The target is a YCII-related domain-containing protein, possibly a single domain of it.

Target sequence: MRVMVMVKATPSSEAGAMPDGQLLADMGRYNEELVKAGVMLAGEGLHPSSRGVRVRFSGSTRTVTDGPFTETHELVAGFWLWQVRSMEEAIEWVRRCPNPMPEDSEIEIRPVFEAEDFGPEFTPELREQEERLRQTLASRG

Starting nanobody, numbered sequentially along the chain: QVQLQESGGGLVQAGGSLRLSCAASGNFFSFFDIGWYRQAPGKEREFVAAIDFFGRTYYADSVKGRFTISRDNAKNTVYLQMNSLKPEDTAVYYCASTSGTYWGQGTQVTVSS

Modelled complex:
């Protein structure tokens, strides 16, 4: 199963603060273990929400709102995409993660939809189309 | 196995600029936390700059505002742009994983006064 692993924002990350060098070494070791285990698929850090934009959909209306946004612990500072055997495995990996922030922080784990999670509207033809697209994107990597 | 190779070193006058490159071969380079370290003759190796997996950047106080680290995941390459170079920046520069597991062979930077 694939999971999105979201590093939640903190006041420090929203202010653009960075962790120290010991955390950098510890995070490097952790990420190398994820790669060695075949868990790591993707990941990126994000800029503070002050550099972000929301587009609100309301009927035919599209409203643009610039950041910063106020619900800091609901914001994302970075993410991974992992391939794991179960949610329990994902939780165990996250328990081993050094705190990525210089203060108390939170990591959210959410399962990614797989083809079997869709109903009969996701026909064999649509599944084959999605697979060809995924293979095309992977070949550009 | 990740293999790292530095390039872009050389001789430059004080106040000049150089760009170092750290090219990686092997799997999953974009997922590693990469740093630059330097060693001057008769001195211990010191941290210069790093970029973590999330793209966050870190600098030694001695180089803040003069050096910039960046990453190009499509090329499996990390760069160190060195501006306003000083004679005290003269050293062998190493690219390495921040865990200390993988090291390049080093590239010489010499800043003449």
């Amino acid at each position: 199963m694939r999971v999105m692993v979201m590093v939640k924002a903190t006041p420090s990350s929203e202010a653009g603060a960075m962790p120290d060098g010991q955390l950098l070494a510890d995070m490097g070791r952790y990420n190398e273990e994820l790669v060695k285990a075949g868990v790591m698929l993707a990941g990126e850090g994000l800029h503070p929400s002050s550099r972000g934009v929301r587009v609100r959909f309301s009927g035919s209306t599209r409203t643009v709102t610039d950041g910063p946004f106020t619900e800091t612990h609901e914001l994302v500072a970075g993410f991974w995409l992992w391939q794991v055997r179960s949610m329990e495995e994902a939780i165990e990996w996250v328990r081993r993660c050094p705190n990525p922030m210089p203060e108390d922080s939170e990591i959210e784990i959410r399962p990614v939809f797989e083809a079997e999670d869709f109903g009969p509207e996701f026909t064999p033809e649509l599944r084959e189309q999605e697979e060809r697209l995924r293979q095309t994107l992977a070949s550009r990597g | 196995q990740v293999q790292l190779q530095e390039s872009g070193g050389g001789l430059v006058q004080a106040g000049g600029s150089l760009r170092l490159s750290c090219a990686a071969s092997g799997n999953f380079f974009s997922f590693f936390d990469i740093g630059w370290y330097r060693q001057a003759p008769g001195k211990e190796r010191e941290f210069v700059a790093a970029i973590d997996f999330f793209g966050r950047t870190y600098y030694a106080d001695s180089v803040k505002g003069r050096f910039t680290i960046s990453r190009d995941n499509a090329k499996n390459t990390v760069y160190l742009q060195m501006n306003s170079l000083k004679p005290e920046d003269t050293a062998v520069y190493y690219c390495a994983s921040t865990s200390g597991t993988y090291w390049g062979q080093g590239t010489q930077v010499t800043v003449s006064s």

The structures and binding effects described here were all computed, and none was measured.

## Variant 1: position 99

Aspartate in place of the binder's Ser99 was computed to be unfavorable. Neither the starting design nor this negatively charged CDR3 variant could be placed reliably on the target, so no contact explained the result.

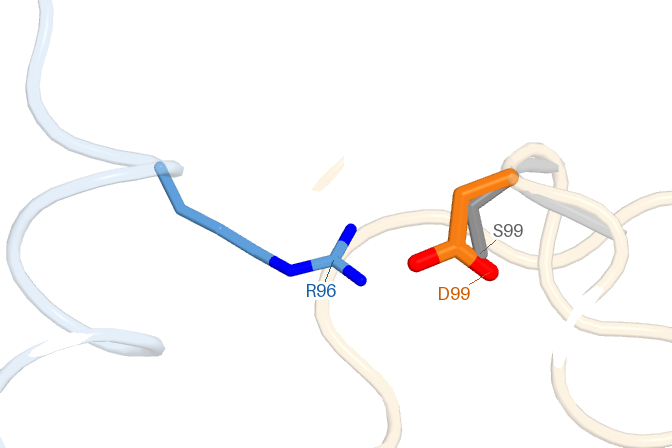
Aspartate in place of Ser99 near target Arg96, with the earlier binder overlaid on the new pose; old side chains are gray, new ones orange and target residues blue. Throughout, dashed lines are the polar contacts of just the one model drawn; the text goes by what most predictions agree on, which may be fewer bonds.

## Variant 2: positions 28 and 53

With isoleucine in place of Phe28 and leucine in place of Phe53, predicted affinity decreased. CDR1 and CDR2 each gave up an aromatic ring, but the binding mode remained uncertain, leaving no structural explanation.

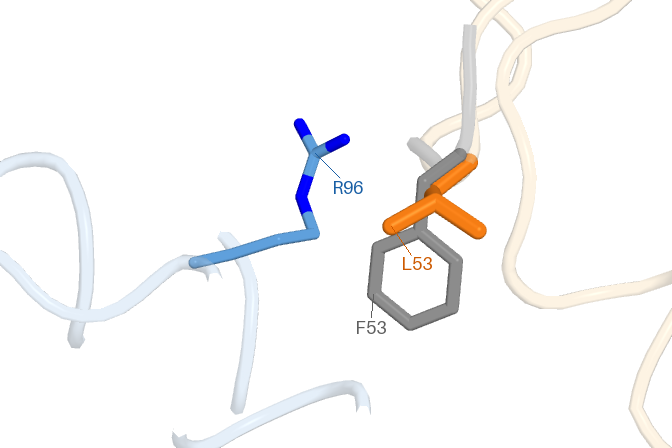
Leucine in place of Phe53 near target Arg96, with the earlier binder overlaid on the new pose.

## Variant 3: positions 32 and 102

Leucine in place of Phe32, together with phenylalanine in place of Tyr102, was inferior by the score. Again there were no trustworthy contacts to interpret, and the starting sequence remained the working design.

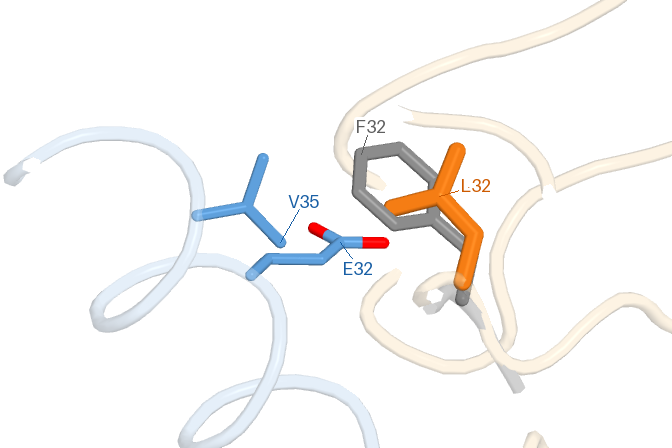
Leucine in place of Phe32, shown with target Glu32 and Val35.

## Variant 4: positions 33 and 58

Glycine in place of Asp33 and serine in place of Tyr58 were predicted to improve binding. A well-defined pose now appeared, with Ser58 in CDR2 hydrogen bonding to the backbone of target Pro19. Gly33 in CDR1 made no consistent contact.

A small hydroxyl side chain may have suited the target loop better than a bulky ring, or removing the aspartate may have relieved an unfavorable charge. The effects could not be separated, and both substitutions entered the working design.

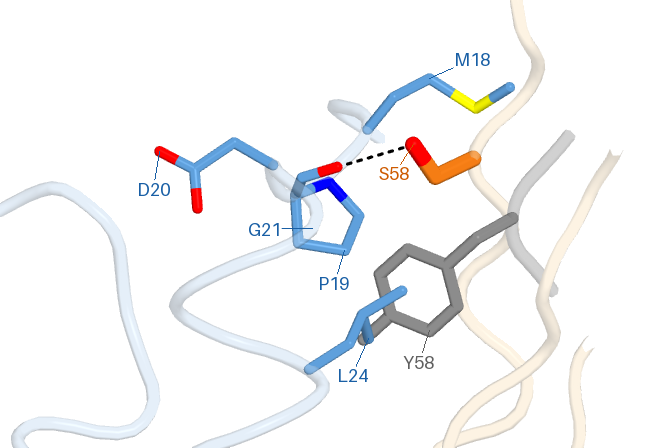
Serine in place of Tyr58, shown with target Met18, Pro19, Asp20, Gly21 and Leu24.

## Variant 5: positions 53 and 54

The modelled interface deteriorated sharply with histidine in place of Phe53 and leucine in place of Phe54. These CDR2 rings had covered the target's strands, Phe53 at Gly43, Glu44 and Trp80, and Phe54 at Val7, Gly45 and Gly78. The variant had no dependable pose. Glycines leave flat, open surface on a sheet, which a more polar ring and a branched chain may have covered poorly.

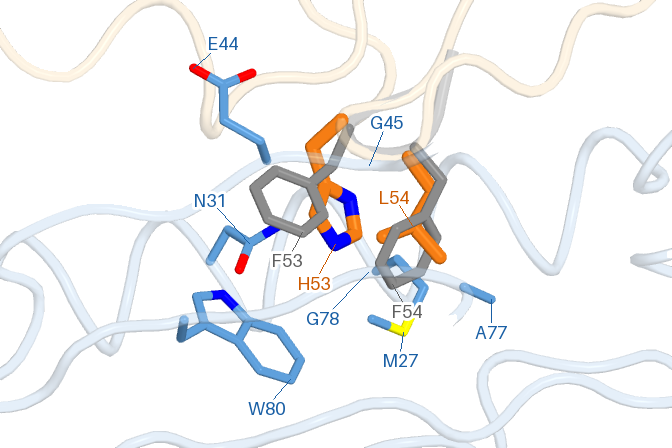
Histidine in place of Phe53 and leucine in place of Phe54, with target residues including Glu44, Gly45, Gly78 and Trp80.

## Variant 6: position 56

Tryptophan in place of Arg56 left predicted affinity essentially unchanged. The CDR2 arginine had rested against target Pro19 and hydrogen bonded to the backbone of Pro100. Tryptophan traded that bond for broader nonpolar contact with Met18, Pro19, Ala77 and Met101.

Elsewhere, binder Phe54 gained a backbone hydrogen bond with target Gly45, while binder Phe31 and Ser97 lost their bonds to target Asn31 and Glu32, respectively. Gains and losses apparently balanced, and the working design kept Arg56.

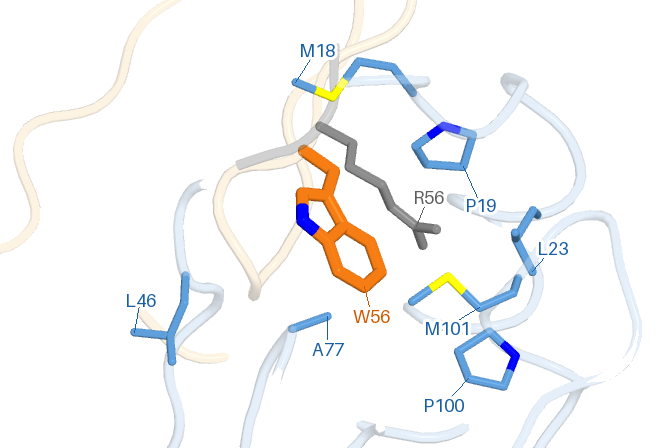
Tryptophan in place of Arg56, with target residues including Met18, Pro19, Ala77, Pro100 and Met101.

## Variant 7: positions 52 and 58

Asparagine in place of both Asp52 and Ser58 was computed to be strongly unfavorable. Asp52 had lain against target Leu24, and Ser58 had bonded to the Pro19 backbone. Afterward the binder's placement was uncertain. Lost charge at 52 or a longer polar side chain at 58 could have been responsible.

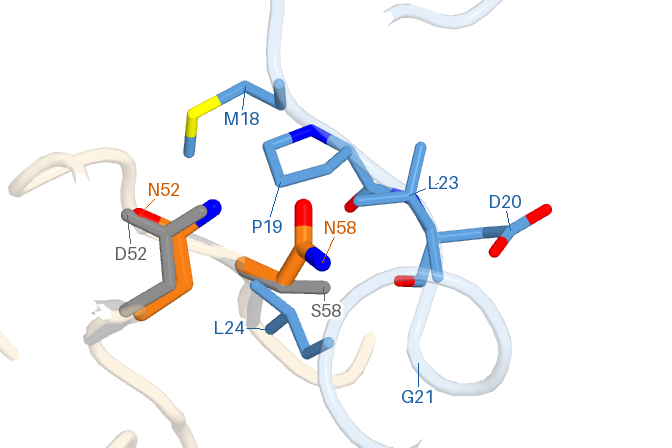
Asparagine in place of Asp52 and Ser58, overlaid on the earlier design's pose near target Pro19, Asp20, Gly21 and Leu24.

## Variant 8: positions 30 and 101

Predicted affinity decreased with tryptophan in place of Ser30 and histidine in place of Thr101. Ser30 in CDR1 had only grazed target Gly43 and Glu44, while Thr101 in CDR3 had hydrogen bonded to Glu32 on the target helix. No convincing pose remained, perhaps because the indole crowded the strand or the histidine could not reproduce the threonine's bond.

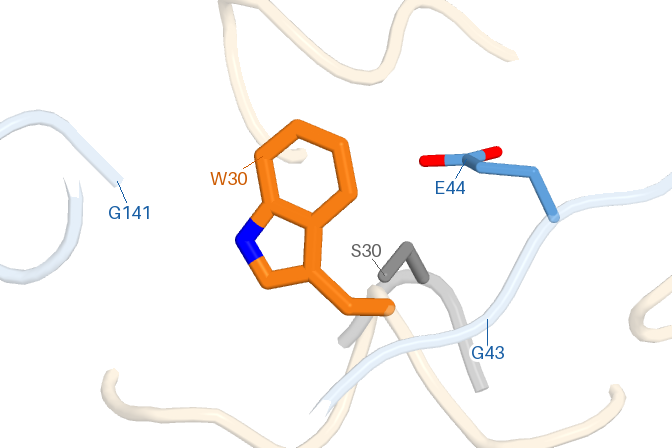
Tryptophan in place of Ser30, shown with target Gly43, Glu44 and Gly141.

## Variant 9: positions 32 and 56

Valine in place of Phe32, paired with methionine in place of Arg56, was predicted to impair binding. Binder Phe32 had leaned on target Glu32 and Val35, and Arg56 had linked Pro19 with the Pro100 backbone. The new pose was unreliable. Valine has less reach than phenylalanine, and methionine offers neither arginine's hydrogen bond donors nor tryptophan's broad face, so either might have contributed.

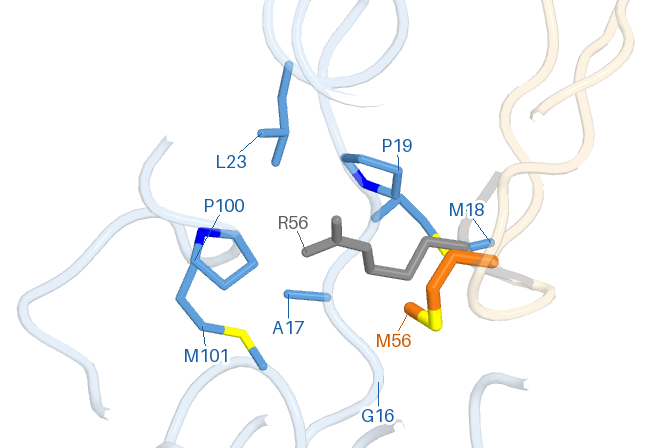
Methionine in place of Arg56, with target residues including Met18, Pro19, Pro100 and Met101.

## Variant 10: position 54

On its own, asparagine in place of Phe54 was far inferior by the score. The ring's contacts with target Val7, Gly45 and Gly78 gave way to an ill-defined pose. This single substitution marked position 54 as a likely anchor, where a small polar amide could not stand in for a large nonpolar surface.

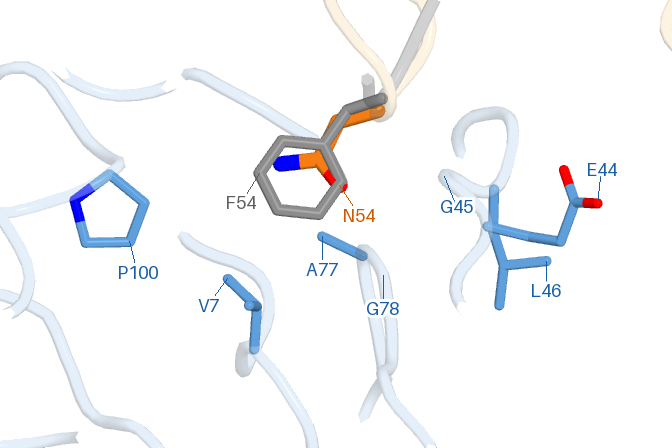
Asparagine in place of Phe54, with target residues including Val7, Glu44, Gly45 and Gly78.

## Variant 11: positions 56 and 57

With tryptophan in place of Arg56 and tyrosine in place of Thr57, the modelled interface improved. Trp56 gave up the arginine's hydrogen bond but spread across target Met18, Pro19, Ala77, Pro100 and Met101. Thr57 had only brushed Met18 and Pro19, whereas Tyr57 settled against Met18. Binder Phe47, in the framework, also gained contact with target Gly21, although binder Phe31 and Ser97 again lost their hydrogen bonds.

Since Trp56 alone had been neutral, the tyrosine appeared to tip the balance, at least alongside that tryptophan. Aromatic faces generally pair well with methionine and proline, which these target loops present. Both substitutions were carried forward.

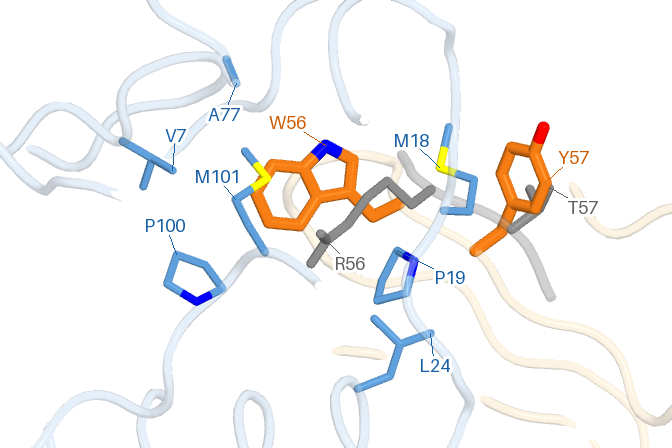
Tryptophan in place of Arg56 and tyrosine in place of Thr57, with target residues including Met18, Pro19, Pro100 and Met101.

## Variant 12: positions 50 and 54

Isoleucine in place of Ala50 and threonine in place of Phe54 caused a large decrease in predicted affinity. Ala50 had made only glancing contact with target Leu24. Phe54 had by now been nestled among Val7, Glu44, Gly45, Gly78, Phe79 and Trp80, with a backbone hydrogen bond to Gly45. The variant could not be positioned with confidence. Losing the ring fitted the asparagine result, though added bulk at 50 may also have mattered.

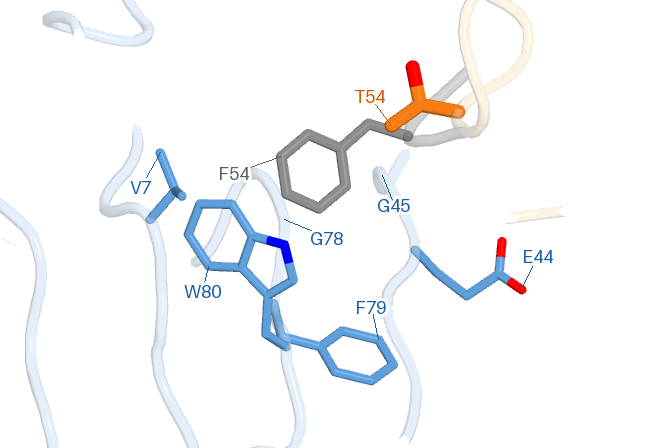
Threonine in place of Phe54, shown with target Val7, Glu44, Gly45, Gly78, Phe79 and Trp80.

## Variant 13: positions 52 and 57

Methionine in place of Asp52, combined with leucine in place of Tyr57, was predicted to impair binding severely. The old residues had contacted target Leu24 and Met18, respectively, and no credible pose survived their replacement. Methionine might seem a natural partner for leucine, but the aspartate could have been helping to shape CDR2. Loss of the Tyr57 ring was also a possible cause.

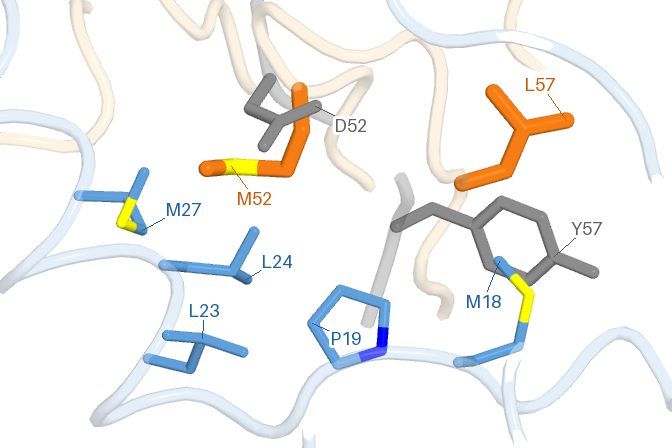
Methionine in place of Asp52 and leucine in place of Tyr57, with target residues including Met18, Pro19 and Leu24.

## Variant 14: positions 53 and 54

Leucine in place of Phe53 and glutamate in place of Phe54 were computed to be highly unfavorable. Phe53 had touched target Asn31, Gly43 and Trp80, beside Phe54 on the sheet. Without the rings, the pose became doubtful. Glutamate would also have brought a negative charge onto a largely nonpolar patch next to target Glu44, probably adding to the cost.

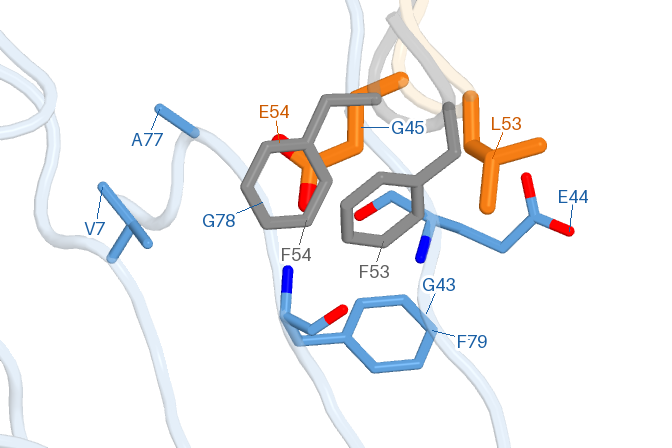
Leucine in place of Phe53 and glutamate in place of Phe54, overlaid on the earlier design's pose near target Val7, Gly43, Glu44 and Gly45.

## Variant 15: position 54

Predicted affinity increased with tryptophan in place of Phe54. The indole kept contact with target Val7, Glu44, Gly45, Phe79 and Trp80 and added a hydrogen bond to the Phe79 backbone. The Gly78 contact and the backbone bond to Gly45 disappeared, and binder Trp56 no longer reached target Ala77.

A broader ring with its own NH donor apparently outweighed those losses, covering the sheet while satisfying a backbone group. Trp54 joined the working design.

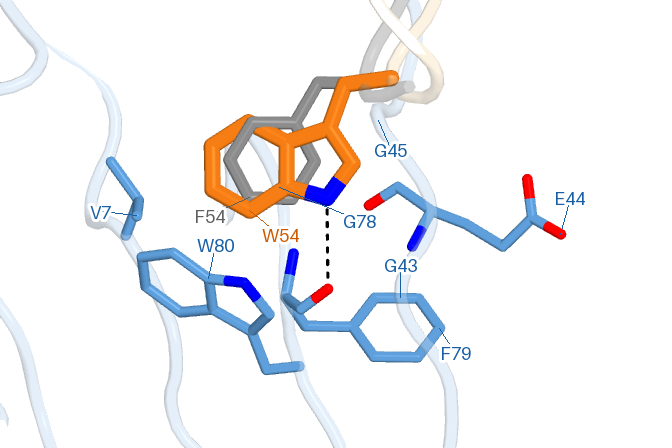
Tryptophan in place of Phe54, with target residues including Val7, Glu44, Gly45, Phe79 and Trp80.

## Variant 16: positions 56 and 97

The modelled interface deteriorated markedly with phenylalanine in place of Trp56 and aspartate in place of Ser97. The smaller ring kept target Met18 and Pro19 and touched Gly45, but no longer reached Pro100 or Met101. Ser97 in CDR3 had lacked a stable contact, whereas Asp97 sat near the like charge of target Glu32. Binder Thr98 also lost its hydrogen bond to the target Leu24 backbone. Repulsion and reduced loop coverage were both plausible causes.

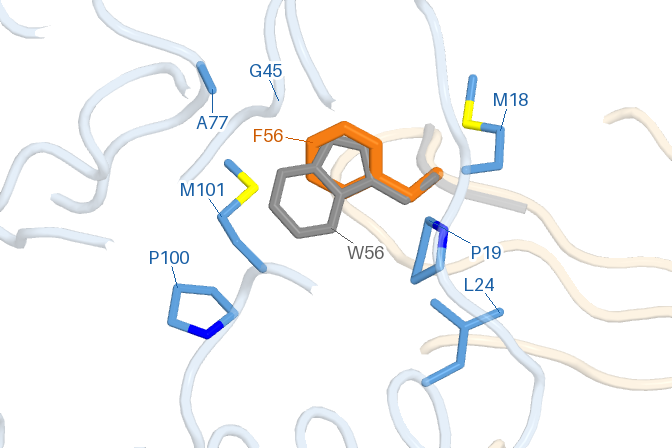
Phenylalanine in place of Trp56, with target residues including Met18, Pro19, Gly45, Pro100 and Met101.

## Variant 17: position 54

Leucine in place of Trp54 was predicted to impair binding greatly. Leucine still touched target Glu44 and Gly45 and restored the backbone bond to Gly45, but it lost Val7, Phe79 and Trp80, along with the Phe79 hydrogen bond. Binder Phe53 picked up Trp80 without making up the difference. Hydrophobicity alone thus seemed insufficient here, and the size and flatness of an aromatic ring probably mattered.

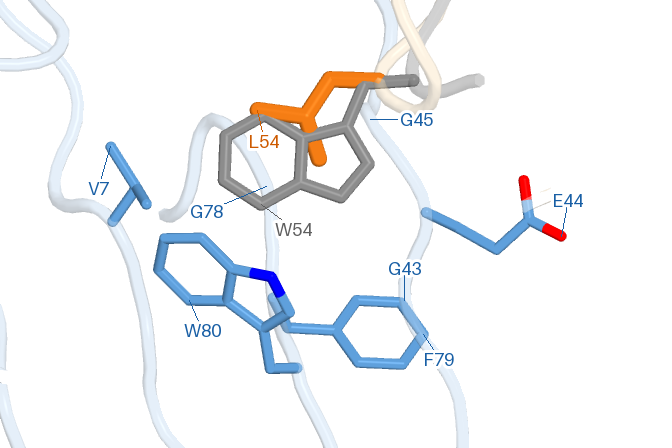
Leucine in place of Trp54, with target residues including Val7, Glu44, Gly45, Phe79 and Trp80.

## Variant 18: positions 97 and 101

Glycine in place of Ser97, with arginine in place of Thr101, was inferior by the score. Neither residue at 97 held a lasting target contact. Arg101 turned the threonine's hydrogen bond to target Glu32 into a salt bridge, but also approached the positive charge of target Lys36. That repulsion, or extra CDR3 flexibility from glycine, may have outweighed the new ion pair.

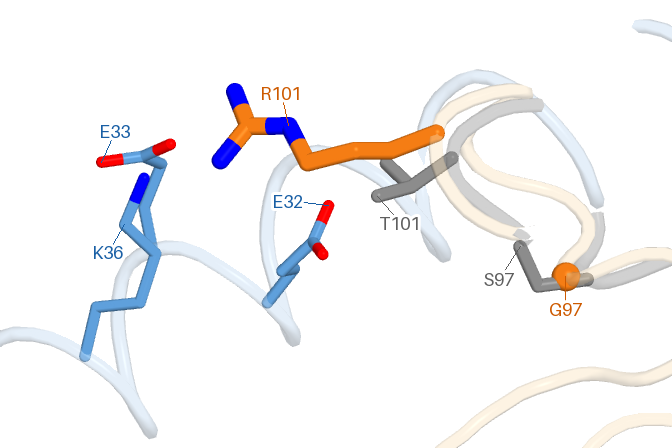
Arginine in place of Thr101 and glycine in place of Ser97, shown with target Glu32, Glu33 and Lys36.

## What the predictions favored

The best design overall was variant 15, carrying Gly33, Trp54, Trp56, Tyr57 and Ser58. It was far superior to the start by the score, and its interface was modelled with confidence.

Final sequence: QVQLQESGGGLVQAGGSLRLSCAASGNFFSFFGIGWYRQAPGKEREFVAAIDFWGWYSYADSVKGRFTISRDNAKNTVYLQMNSLKPEDTAVYYCASTSGTYWGQGTQVTVSS

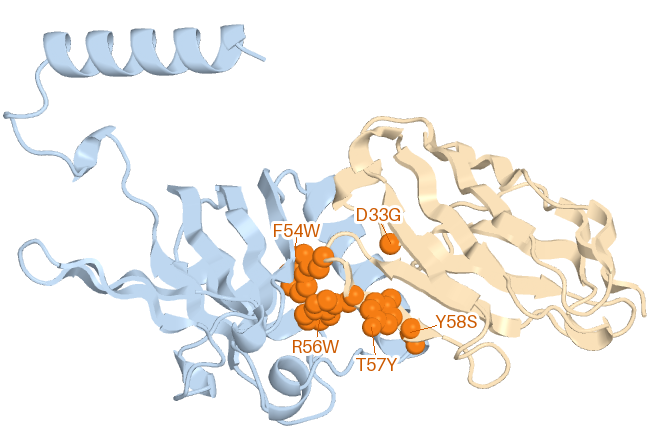
The whole final complex, with the target pale blue, the binder pale orange and side chains that differ from the start as orange spheres.

The predictions favored an aromatic-rich CDR2. The clearest preference was at binder position 54, over the target sheet, where tryptophan surpassed phenylalanine, with Phe53 alongside. Trp56 and Tyr57 together covered the target's methionine- and proline-bearing loops, and the small Ser58 bonded to the backbone of target Pro19 and Gly21. Asp52 stayed against target Leu24, though it was never tested alone.

In CDR1, Phe28, Phe31 and Phe32 supplied nonpolar contact around target Glu32, Val35 and the Met40 to Ala42 stretch. CDR3 used small hydroxyl side chains, with Thr98 bonding to the target Leu24 backbone and Ser99 and Thr101 to target Glu32.

Above all, the predictions argued against smaller, nonaromatic residues at 54. More tentatively, because the evidence came from paired substitutions, they disfavored shrinking the other interface rings, placing an acid at 97 near target Glu32, or extending a positive charge from 101 toward target Lys36.